Shaping an antibody against a phage MscS domain protein

An arginine on an exposed strand stands out at this site, with lysines and hydrophobic side chains nearby. The target is a mechanosensitive ion channel MscS domain-containing protein from an uncultured Caudovirales phage, possibly just one domain of it, and the binder is an antibody Fv. Every structure and outcome here comes from computer modelling, and nothing has been measured.

Target sequence: MLNLTDIRSTIISGHLSNEELDTLQTAITFARNQIAKRNTRSFIKGDTVKFTSNRNGVEHRGTVEKVGIKNIVVRTHVGLYRVPANMIEGY

Starting design: VH: EVQLVESGGGLVQPGGSLRLSCAASGFTISNADMHWVRQAPGKGLEWVAYIDVDEGDTYYADSVKGRFTISADTSKNTAYLQMNSLRAEDTAVYYCARQLFKYDRVVYLIVGLGYWGQGTLVTVSS VL: DIQMTQSPSSLSASVGDRVTITCRASQSIGNSVAWYQQKPGKAPKLLIYSANKLQSGVPSRFSGSRSGTDFTLTISSLQPEDFATYYCQQLSYSGSTFGQGTKVEIK

Modelled complex:
Amino acid sequence: MLNLTDIRSTIISGHLSNEELDTLQTAITFARNQIAKRNTRSFIKGDTVKFTSNRNGVEHRGTVEKVGIKNIVVRTHVGLYRVPANMIEGY
Amino acid sequence: EVQLVESGGGLVQPGGSLRLSCAASGFTISNADMHWVRQAPGKGLEWVAYIDVDEGDTYYADSVKGRFTISADTSKNTAYLQMNSLRAEDTAVYYCARQLFKYDRVVYLIVGLGYWGQGTLVTVSS
Amino acid sequence: DIQMTQSPSSLSASVGDRVTITCRASQSIGNSVAWYQQKPGKAPKLLIYSANKLQSGVPSRFSGSRSGTDFTLTISSLQPEDFATYYCQQLSYSGSTFGQGTKVEIK
């Protein structure tokens, strides 16, 4: 059974071809899109949600303002954020 | 340099139609949020419509819903406002504007309307 | 739909004066407000976003604040180029609205 450490070590090893790396990137993109599709089906305007900005790890909390195809707009006390739908979590 | 140039304004009779264009340069509208804002002579600003060009989402002020249609043609880098069933109260300078964002890697704080055209006058009169 | 009630509709002021303009939202909107300056015959210019953040290139004499549903634009020391009309805007994906505007005139 593979674990994340072994997967990461394989990717950074330099032994994968560009074609193999492209295949992995395509799989990751697909998986993120599936999370986004689940979220756009699950959340509606007014739902309480959170998301984390990866740059500083800041957690934002707010309410869903709009559910798009790829993105969810969240109203926070700071303002409106457009957020990739895969990054939205309930709380 | 970002520029927005509106065109297509003019004199039209009540009940008529007119199509406004907003030609963009210095950026590609395919990922932009574009807005129309109007200002009647001597009056304040009134938001009219927006389009999220990437997702195709549109929204309209109640005063124009059902009569106006916002659209975009990414091959021409141009946004449009189709105005049907025009009324005297639609007389205004029409601005197109681009929404700004503050980018934090993959999330975007919505800022406001940072780029504006110079406007095009629509006069609805008998 | 969220209404923005802006006051005053006009004011007269001298260079160097502190000027305060207020908008009230009809419901809670957090900091989702922008402020604009418009001079005659020109398109509006964005000044403030997120209620209290200064847009790039805007002089530091401009500031914004929020208390509940009340929003304030302040010009700490009015300059000759600041005679203009000012608008607040609430940001919403269900329909944005502007305040009615405040004309700042020379005394």

Numbering runs sequentially along each chain. Binder residues are marked heavy-chain or light-chain, and unmarked residues belong to the target. That arginine is Arg82, and heavy-chain CDR-H3 pairs with its strand, backbone to backbone. Each step modifies the running best, initially the starting design, and is compared with it.

What does step 1, heavy-chain D54E + light-chain S92Y, do? Heavy-chain Asp54 in CDR-H2 forms a salt bridge with Lys70, and light-chain Ser92 in CDR-L3 hydrogen-bonds to Glu65.

Prediction: The pair underperforms in silico. The glutamate keeps the salt bridge, while the tyrosine trades Glu65 for packing on Leu80 and a backbone hydrogen bond to Arg75. Heavy-chain Val106 also loses Pro84. Either larger side chain may disturb the fit.

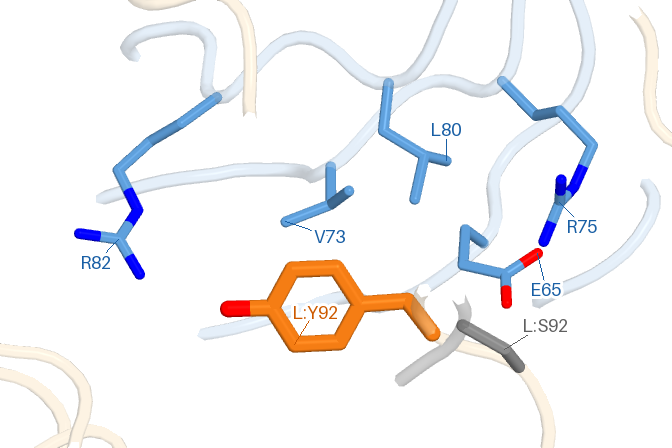
Light-chain S92Y near Glu65, Arg75 and Leu80, with the old side chain gray, the new one orange and target residues blue. Throughout, dashed lines are the polar contacts of just the one model drawn; the discussion ignores those that don't recur across predictions.

How does step 2, heavy-chain D33N + light-chain S94G, fare? Heavy-chain Asp33 in CDR-H1 makes a salt bridge with Arg82, while light-chain Ser94 only grazes Lys45 and Glu65.

Prediction: It comes out behind. Neither new residue holds a steady contact, and heavy-chain Asp54 picks up Arg82. The missing charge is the likelier cause, though the pair cannot establish that.

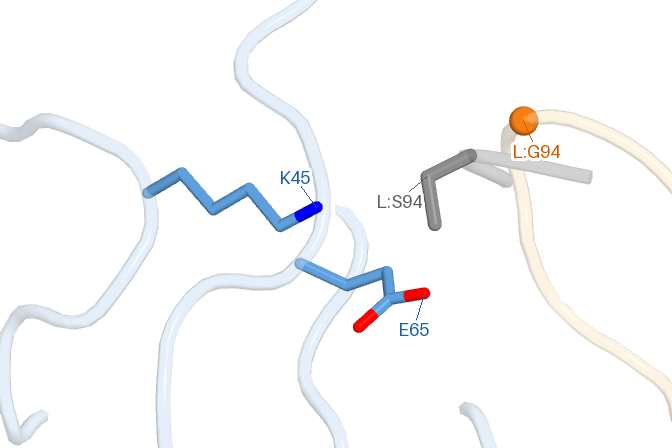
Light-chain S94G beside Lys45 and Glu65.

What happens in step 3, heavy-chain E55V + light-chain S92L? Heavy-chain Glu55 lies against Gly68 and Ile69, hydrogen-bonding to the backbone from Ile69 to Asn71 and to the Asn71 side chain. Light-chain Ser92 bonds to Glu65.

Prediction: The design falls far behind, and the model cannot place it with confidence. Valine and leucine side chains make no hydrogen bonds, so losing the glutamate's network is a plausible cause, although the serine may matter too.

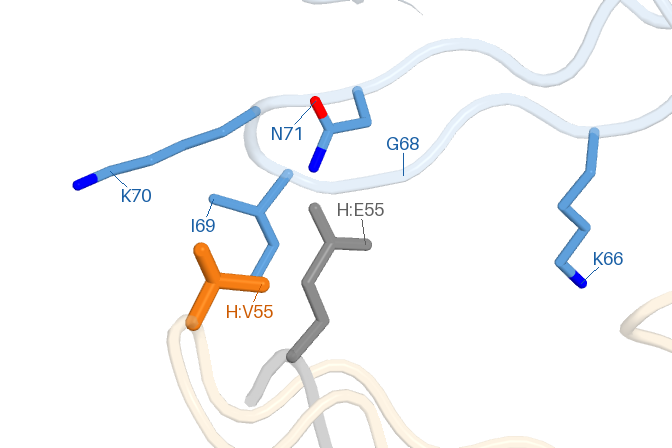
Heavy-chain E55V at the stretch from Gly68 to Asn71.

Where does step 4, heavy-chain D52L + light-chain L91K, lead? Heavy-chain Asp52 is another salt-bridge partner of Arg82, and light-chain Leu91 bonds to Arg75 through its backbone.

Prediction: It underperforms by a wide margin, with no reliable binding arrangement. Removing an acid and adding a base probably both suit this positively charged surface poorly.

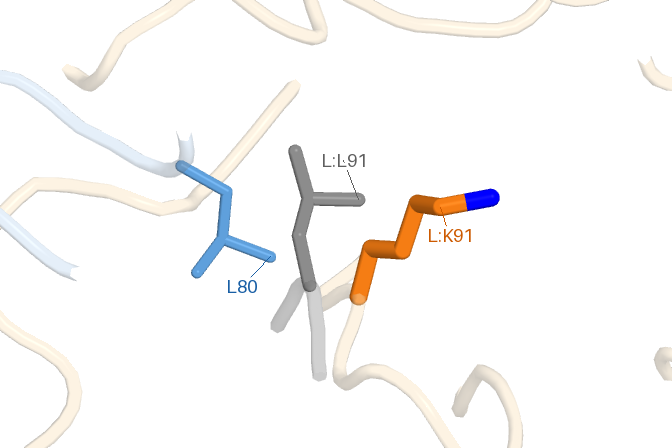
Light-chain L91K next to Leu80.

What about step 5, heavy-chain Y103D? This CDR-H3 tyrosine has no lasting contact with the target.

Prediction: The result is about level. The aspartate finds no steady partner either, which suggests that extra negative charge does little without one. The starting design remains the running best.

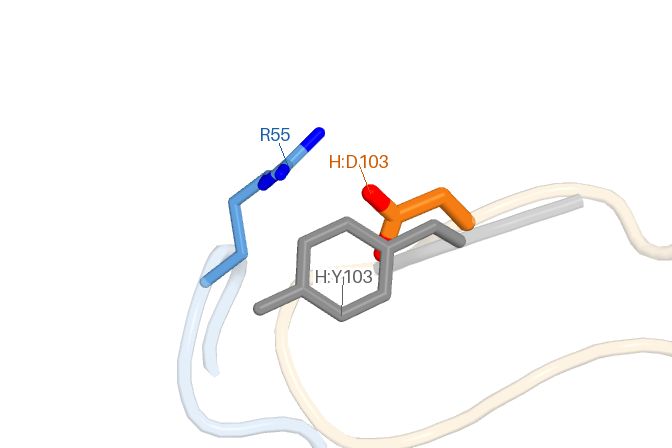
Heavy-chain Y103D, shown with Arg55.

How does step 6, heavy-chain D33F + light-chain Y93D, turn out? Heavy-chain Asp33 pairs with Arg82. Light-chain Tyr93 rests on Glu65, Lys66, Val73 and Leu80, with a backbone hydrogen bond to Glu65.

Prediction: This design comes out behind, and its placement is uncertain. Phenylalanine cannot form the salt bridge, and the new aspartate may be repelled by Glu65, but the two effects cannot be separated.

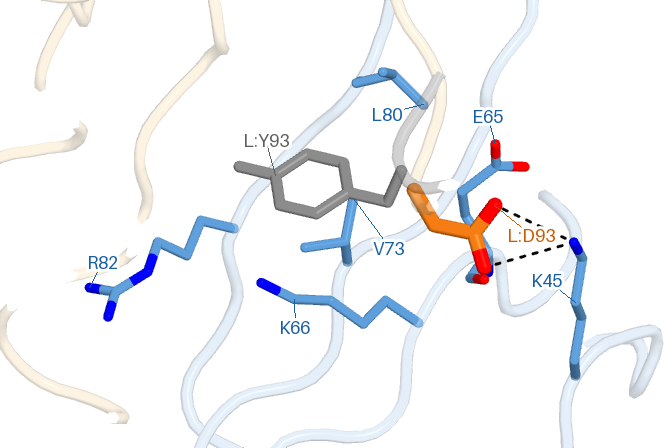
Light-chain Y93D among Glu65, Lys66, Val73 and Leu80.

What follows from step 7, light-chain L91I? The leucine's contact is its backbone hydrogen bond to Arg75.

Prediction: The two designs are roughly even. Isoleucine keeps that bond and adds packing on Leu80, apparently too little to matter. The leucine stays.

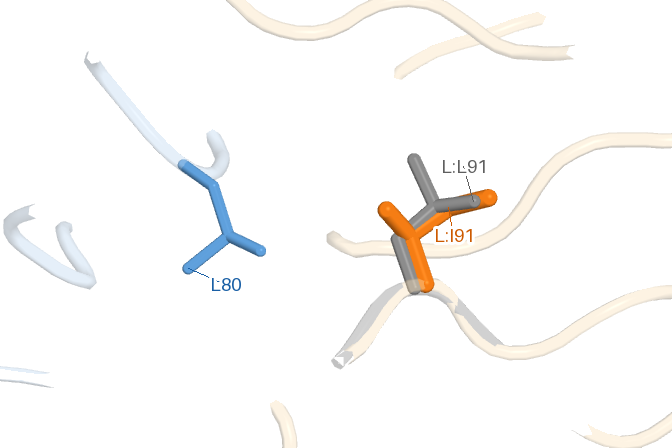
Light-chain L91I beside Leu80.

What is the effect of step 8, heavy-chain D33K + I110L? Heavy-chain Asp33 holds Arg82, while heavy-chain Ile110 in CDR-H3 packs against Leu80 and pairs with its backbone.

Prediction: The combination underperforms in silico. Leucine keeps the pairing and extends the packing to Tyr81 and Arg82. Lysine makes no steady contact, however, and heavy-chain Phe101 loses Arg82. Reversing the charge beside that arginine could mask any benefit from the leucine.

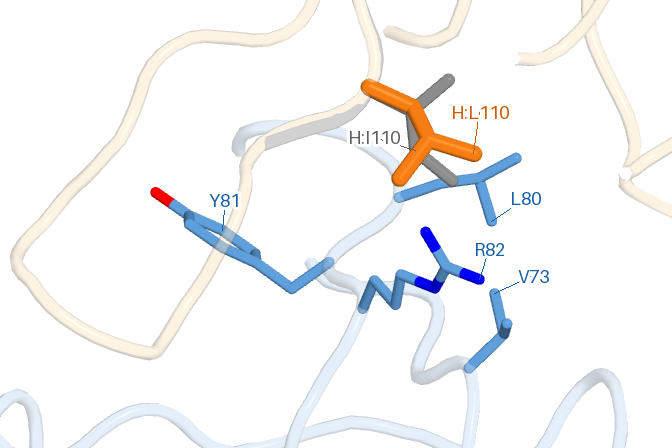
Heavy-chain I110L with Leu80, Tyr81 and Arg82.

How does step 9, heavy-chain V106G + Y108Q, compare? In CDR-H3, heavy-chain Val106 sits against Pro84 and Met87, and heavy-chain Tyr108 pairs backbone to backbone with Arg82.

Prediction: It comes out ahead and becomes the running best. Glutamine preserves the pairing and adds a hydrogen bond to Arg82, while glycine only brushes Pro84. The polar contact may help, or glycine's flexibility may let the loop settle. Both replacements carry forward, and neither can take sole credit.

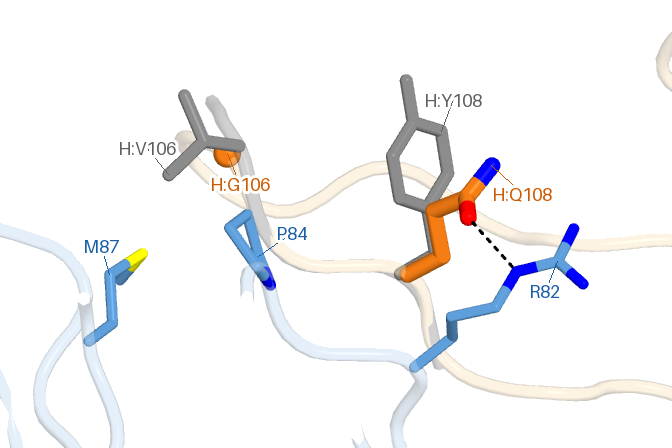
Heavy-chain V106G + Y108Q with Arg82, Pro84 and Met87.

What does step 10, heavy-chain V107G, bring? The valine nestles among Phe51, Ser53, Tyr81, Val83 and Met87.

Prediction: The design underperforms heavily. Glycine makes only faint contact with Tyr81, Arg82 and Val83. As the sole replacement, it points to this largely hydrophobic pocket as an anchor that needs a side chain to fill it.

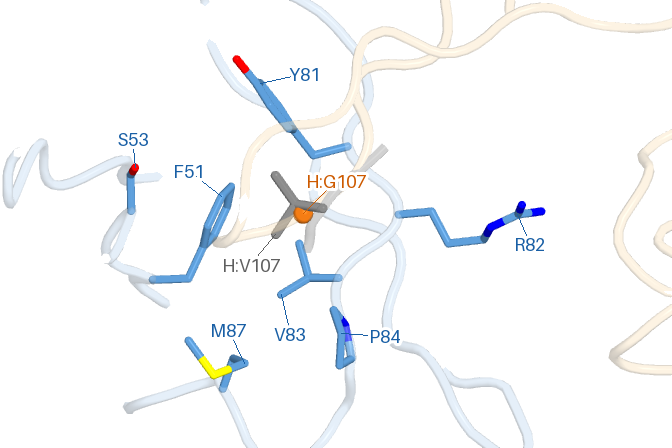
Heavy-chain V107G amid Phe51, Tyr81, Val83 and Met87.

What comes of step 11, heavy-chain D104E + V107I? Heavy-chain Asp104 now just skims Ser53, and heavy-chain Val107 occupies its pocket.

Prediction: Little changes, and neither replacement is kept. Isoleucine touches the same residues as valine, and glutamate only grazes Ser53 and Tyr81. The pocket seems to accept an extra carbon without rewarding it.

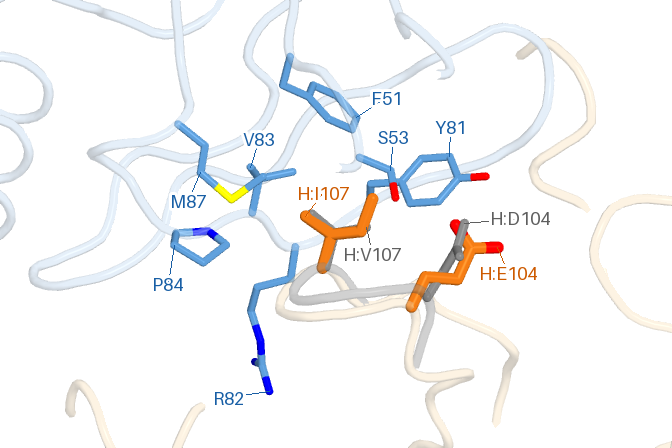
Heavy-chain D104E + V107I near Phe51, Ser53, Tyr81 and Met87.

How does heavy-chain D33N do alone, in step 12? The aspartate still forms its salt bridge with Arg82.

Prediction: It comes out behind. Asparagine has no steady contact, and heavy-chain Asp54 again engages Arg82 without making up the loss. Since asparagine is about the same size as aspartate, charge is probably what counts, which also fits the phenylalanine and lysine designs.

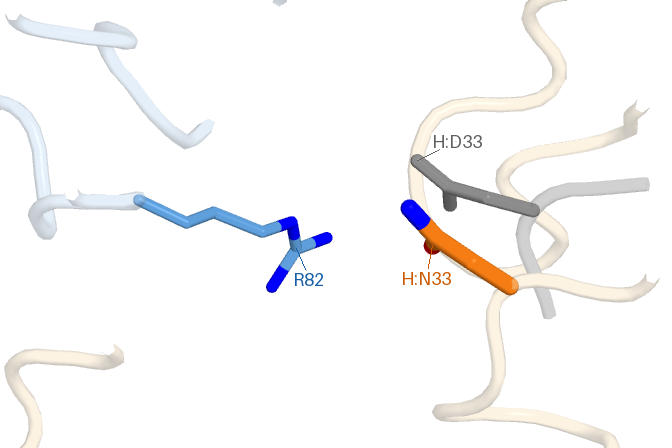
Heavy-chain D33N beside Arg82.

What happens with step 13, heavy-chain V107I + light-chain Y93G? Heavy-chain Val107 fills the pocket by Phe51. Light-chain Tyr93 covers Glu65, Lys66, Val73 and Leu80 and bonds to Glu65 through its backbone.

Prediction: It is a near tie, so the running best stands. Isoleucine retains most of the pocket contacts, and glycine keeps only the backbone bond. The ring seems less important than its many neighbours suggest, so step 6 may have suffered more from its charge changes than from losing it.

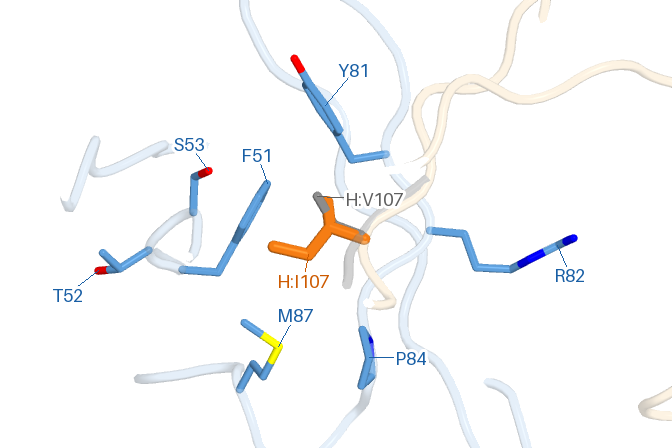
Heavy-chain V107I with Phe51, Tyr81 and Met87.

Where does step 14, light-chain S50Y + L91F, land? Light-chain Ser50 in CDR-L2 lightly touches Val78, and light-chain Leu91 has its backbone bond to Arg75.

Prediction: The pair underperforms in silico. Tyrosine packs on Val78 and Gly79, but phenylalanine loses the Arg75 bond and hardly reaches Leu80. Light-chain Asn31 also lets go of His77 and Val78, suggesting that one or both rings crowd the light chain away from this loop.

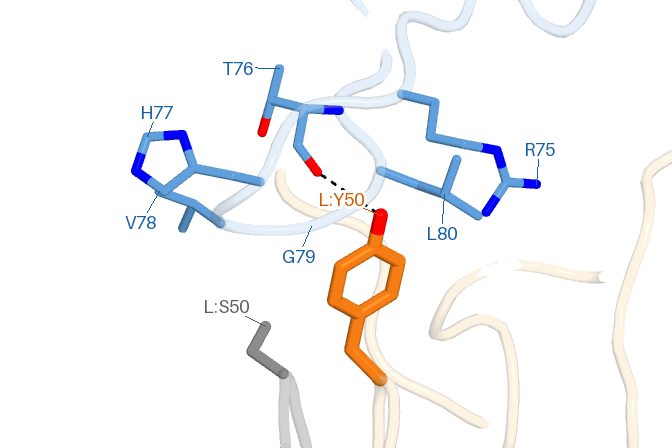
Light-chain S50Y beside Val78 and Gly79.

And step 15, light-chain G30E + S32A? In CDR-L1, light-chain Gly30 makes glancing contact with Thr76 and His77, and light-chain Ser32 hydrogen-bonds to Arg75.

Prediction: This design outperforms the running best and takes its place. Glutamate lies along Arg75, Thr76 and His77, and alanine meets Leu80. The added packing may outweigh the loss of the serine's bond and of light-chain Asn31's backbone bond to His77. An acid may also suit the nearby arginine, though no salt bridge appears. The two replacements are untested separately.

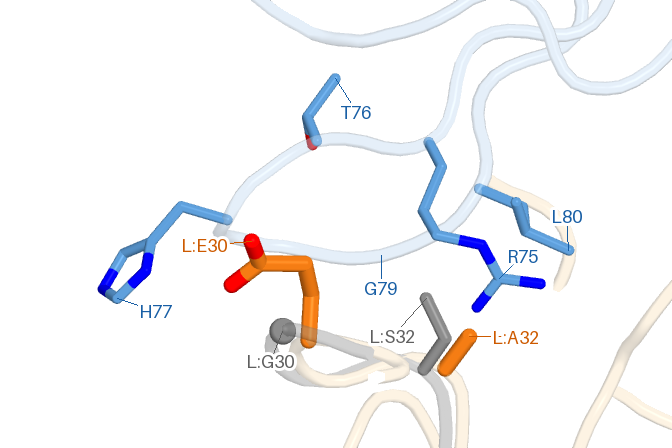
Light-chain G30E + S32A with Arg75, Thr76, His77 and Leu80.

What does step 16, heavy-chain R105M + Q108E, change? Heavy-chain Arg105 touches Ser53 and pairs with the Asn54 backbone. Heavy-chain Gln108 pairs with the Arg82 backbone.

Prediction: The outcome is about the same, and both replacements are dropped. Glutamate adds packing and a salt bridge to Arg82, while methionine rests on Ser53 and Asn54 without the backbone bond. The effects may cancel, or Arg82 may already have enough acidic partners.

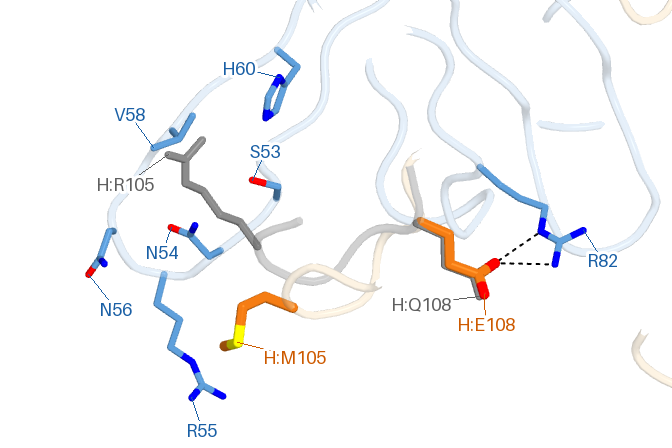
Heavy-chain R105M + Q108E with Ser53, Asn54 and Arg82.

How does step 17, heavy-chain I110F, fare? The isoleucine packs against Leu80 and shares a backbone hydrogen bond with it.

Prediction: It comes out ahead and becomes the running best. Phenylalanine keeps the bond and spreads across Leu80, Tyr81 and Arg82, a gain attributable to this one replacement. The broad ring probably covers the strand better. Leucine reaches the same residues in step 8, but there it comes with the loss of heavy-chain Asp33.

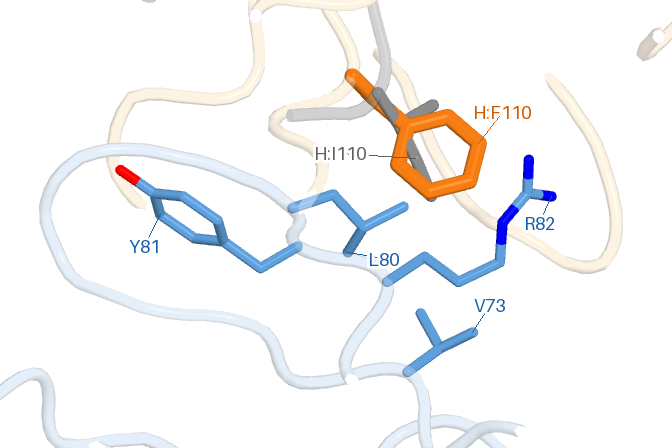
Heavy-chain I110F against Leu80, Tyr81 and Arg82.

The best design overall carries heavy-chain V106G + Y108Q + I110F and light-chain G30E + S32A. It comes out far ahead of the start in the prediction, with a confidently modelled interface.

Final design: VH: EVQLVESGGGLVQPGGSLRLSCAASGFTISNADMHWVRQAPGKGLEWVAYIDVDEGDTYYADSVKGRFTISADTSKNTAYLQMNSLRAEDTAVYYCARQLFKYDRGVQLFVGLGYWGQGTLVTVSS VL: DIQMTQSPSSLSASVGDRVTITCRASQSIENAVAWYQQKPGKAPKLLIYSANKLQSGVPSRFSGSRSGTDFTLTISSLQPEDFATYYCQQLSYSGSTFGQGTKVEIK

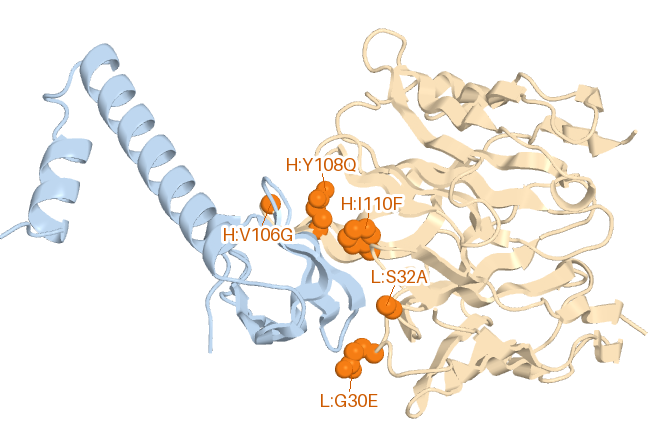
The final complex, with the target pale blue, the binder pale orange and side chains that differ from the start as orange spheres.

What, then, does this target want? The predictions favor a CDR-H3 paired with the backbone of Leu80 and Arg82, with valine or isoleucine at heavy-chain 107 filling the pocket of Phe51, Tyr81, Val83 and Met87, and phenylalanine at heavy-chain 110. They also favor aspartate at heavy-chain 33 facing Arg82. Evidence from paired replacements supports keeping heavy-chain Asp52 for that arginine and heavy-chain Glu55 for the loop around Lys70, and adopting heavy-chain Gly106 with Gln108 and light-chain Glu30 with Ala32.

The clearest things to avoid are emptying the pocket and removing the charge at heavy-chain 33. Hydrophobic substitutes for heavy-chain Asp52 or Glu55, lysine at light-chain 91, and bulky side chains at light-chain 50, 91 or 92 also look unfavorable, though each is seen only alongside another replacement.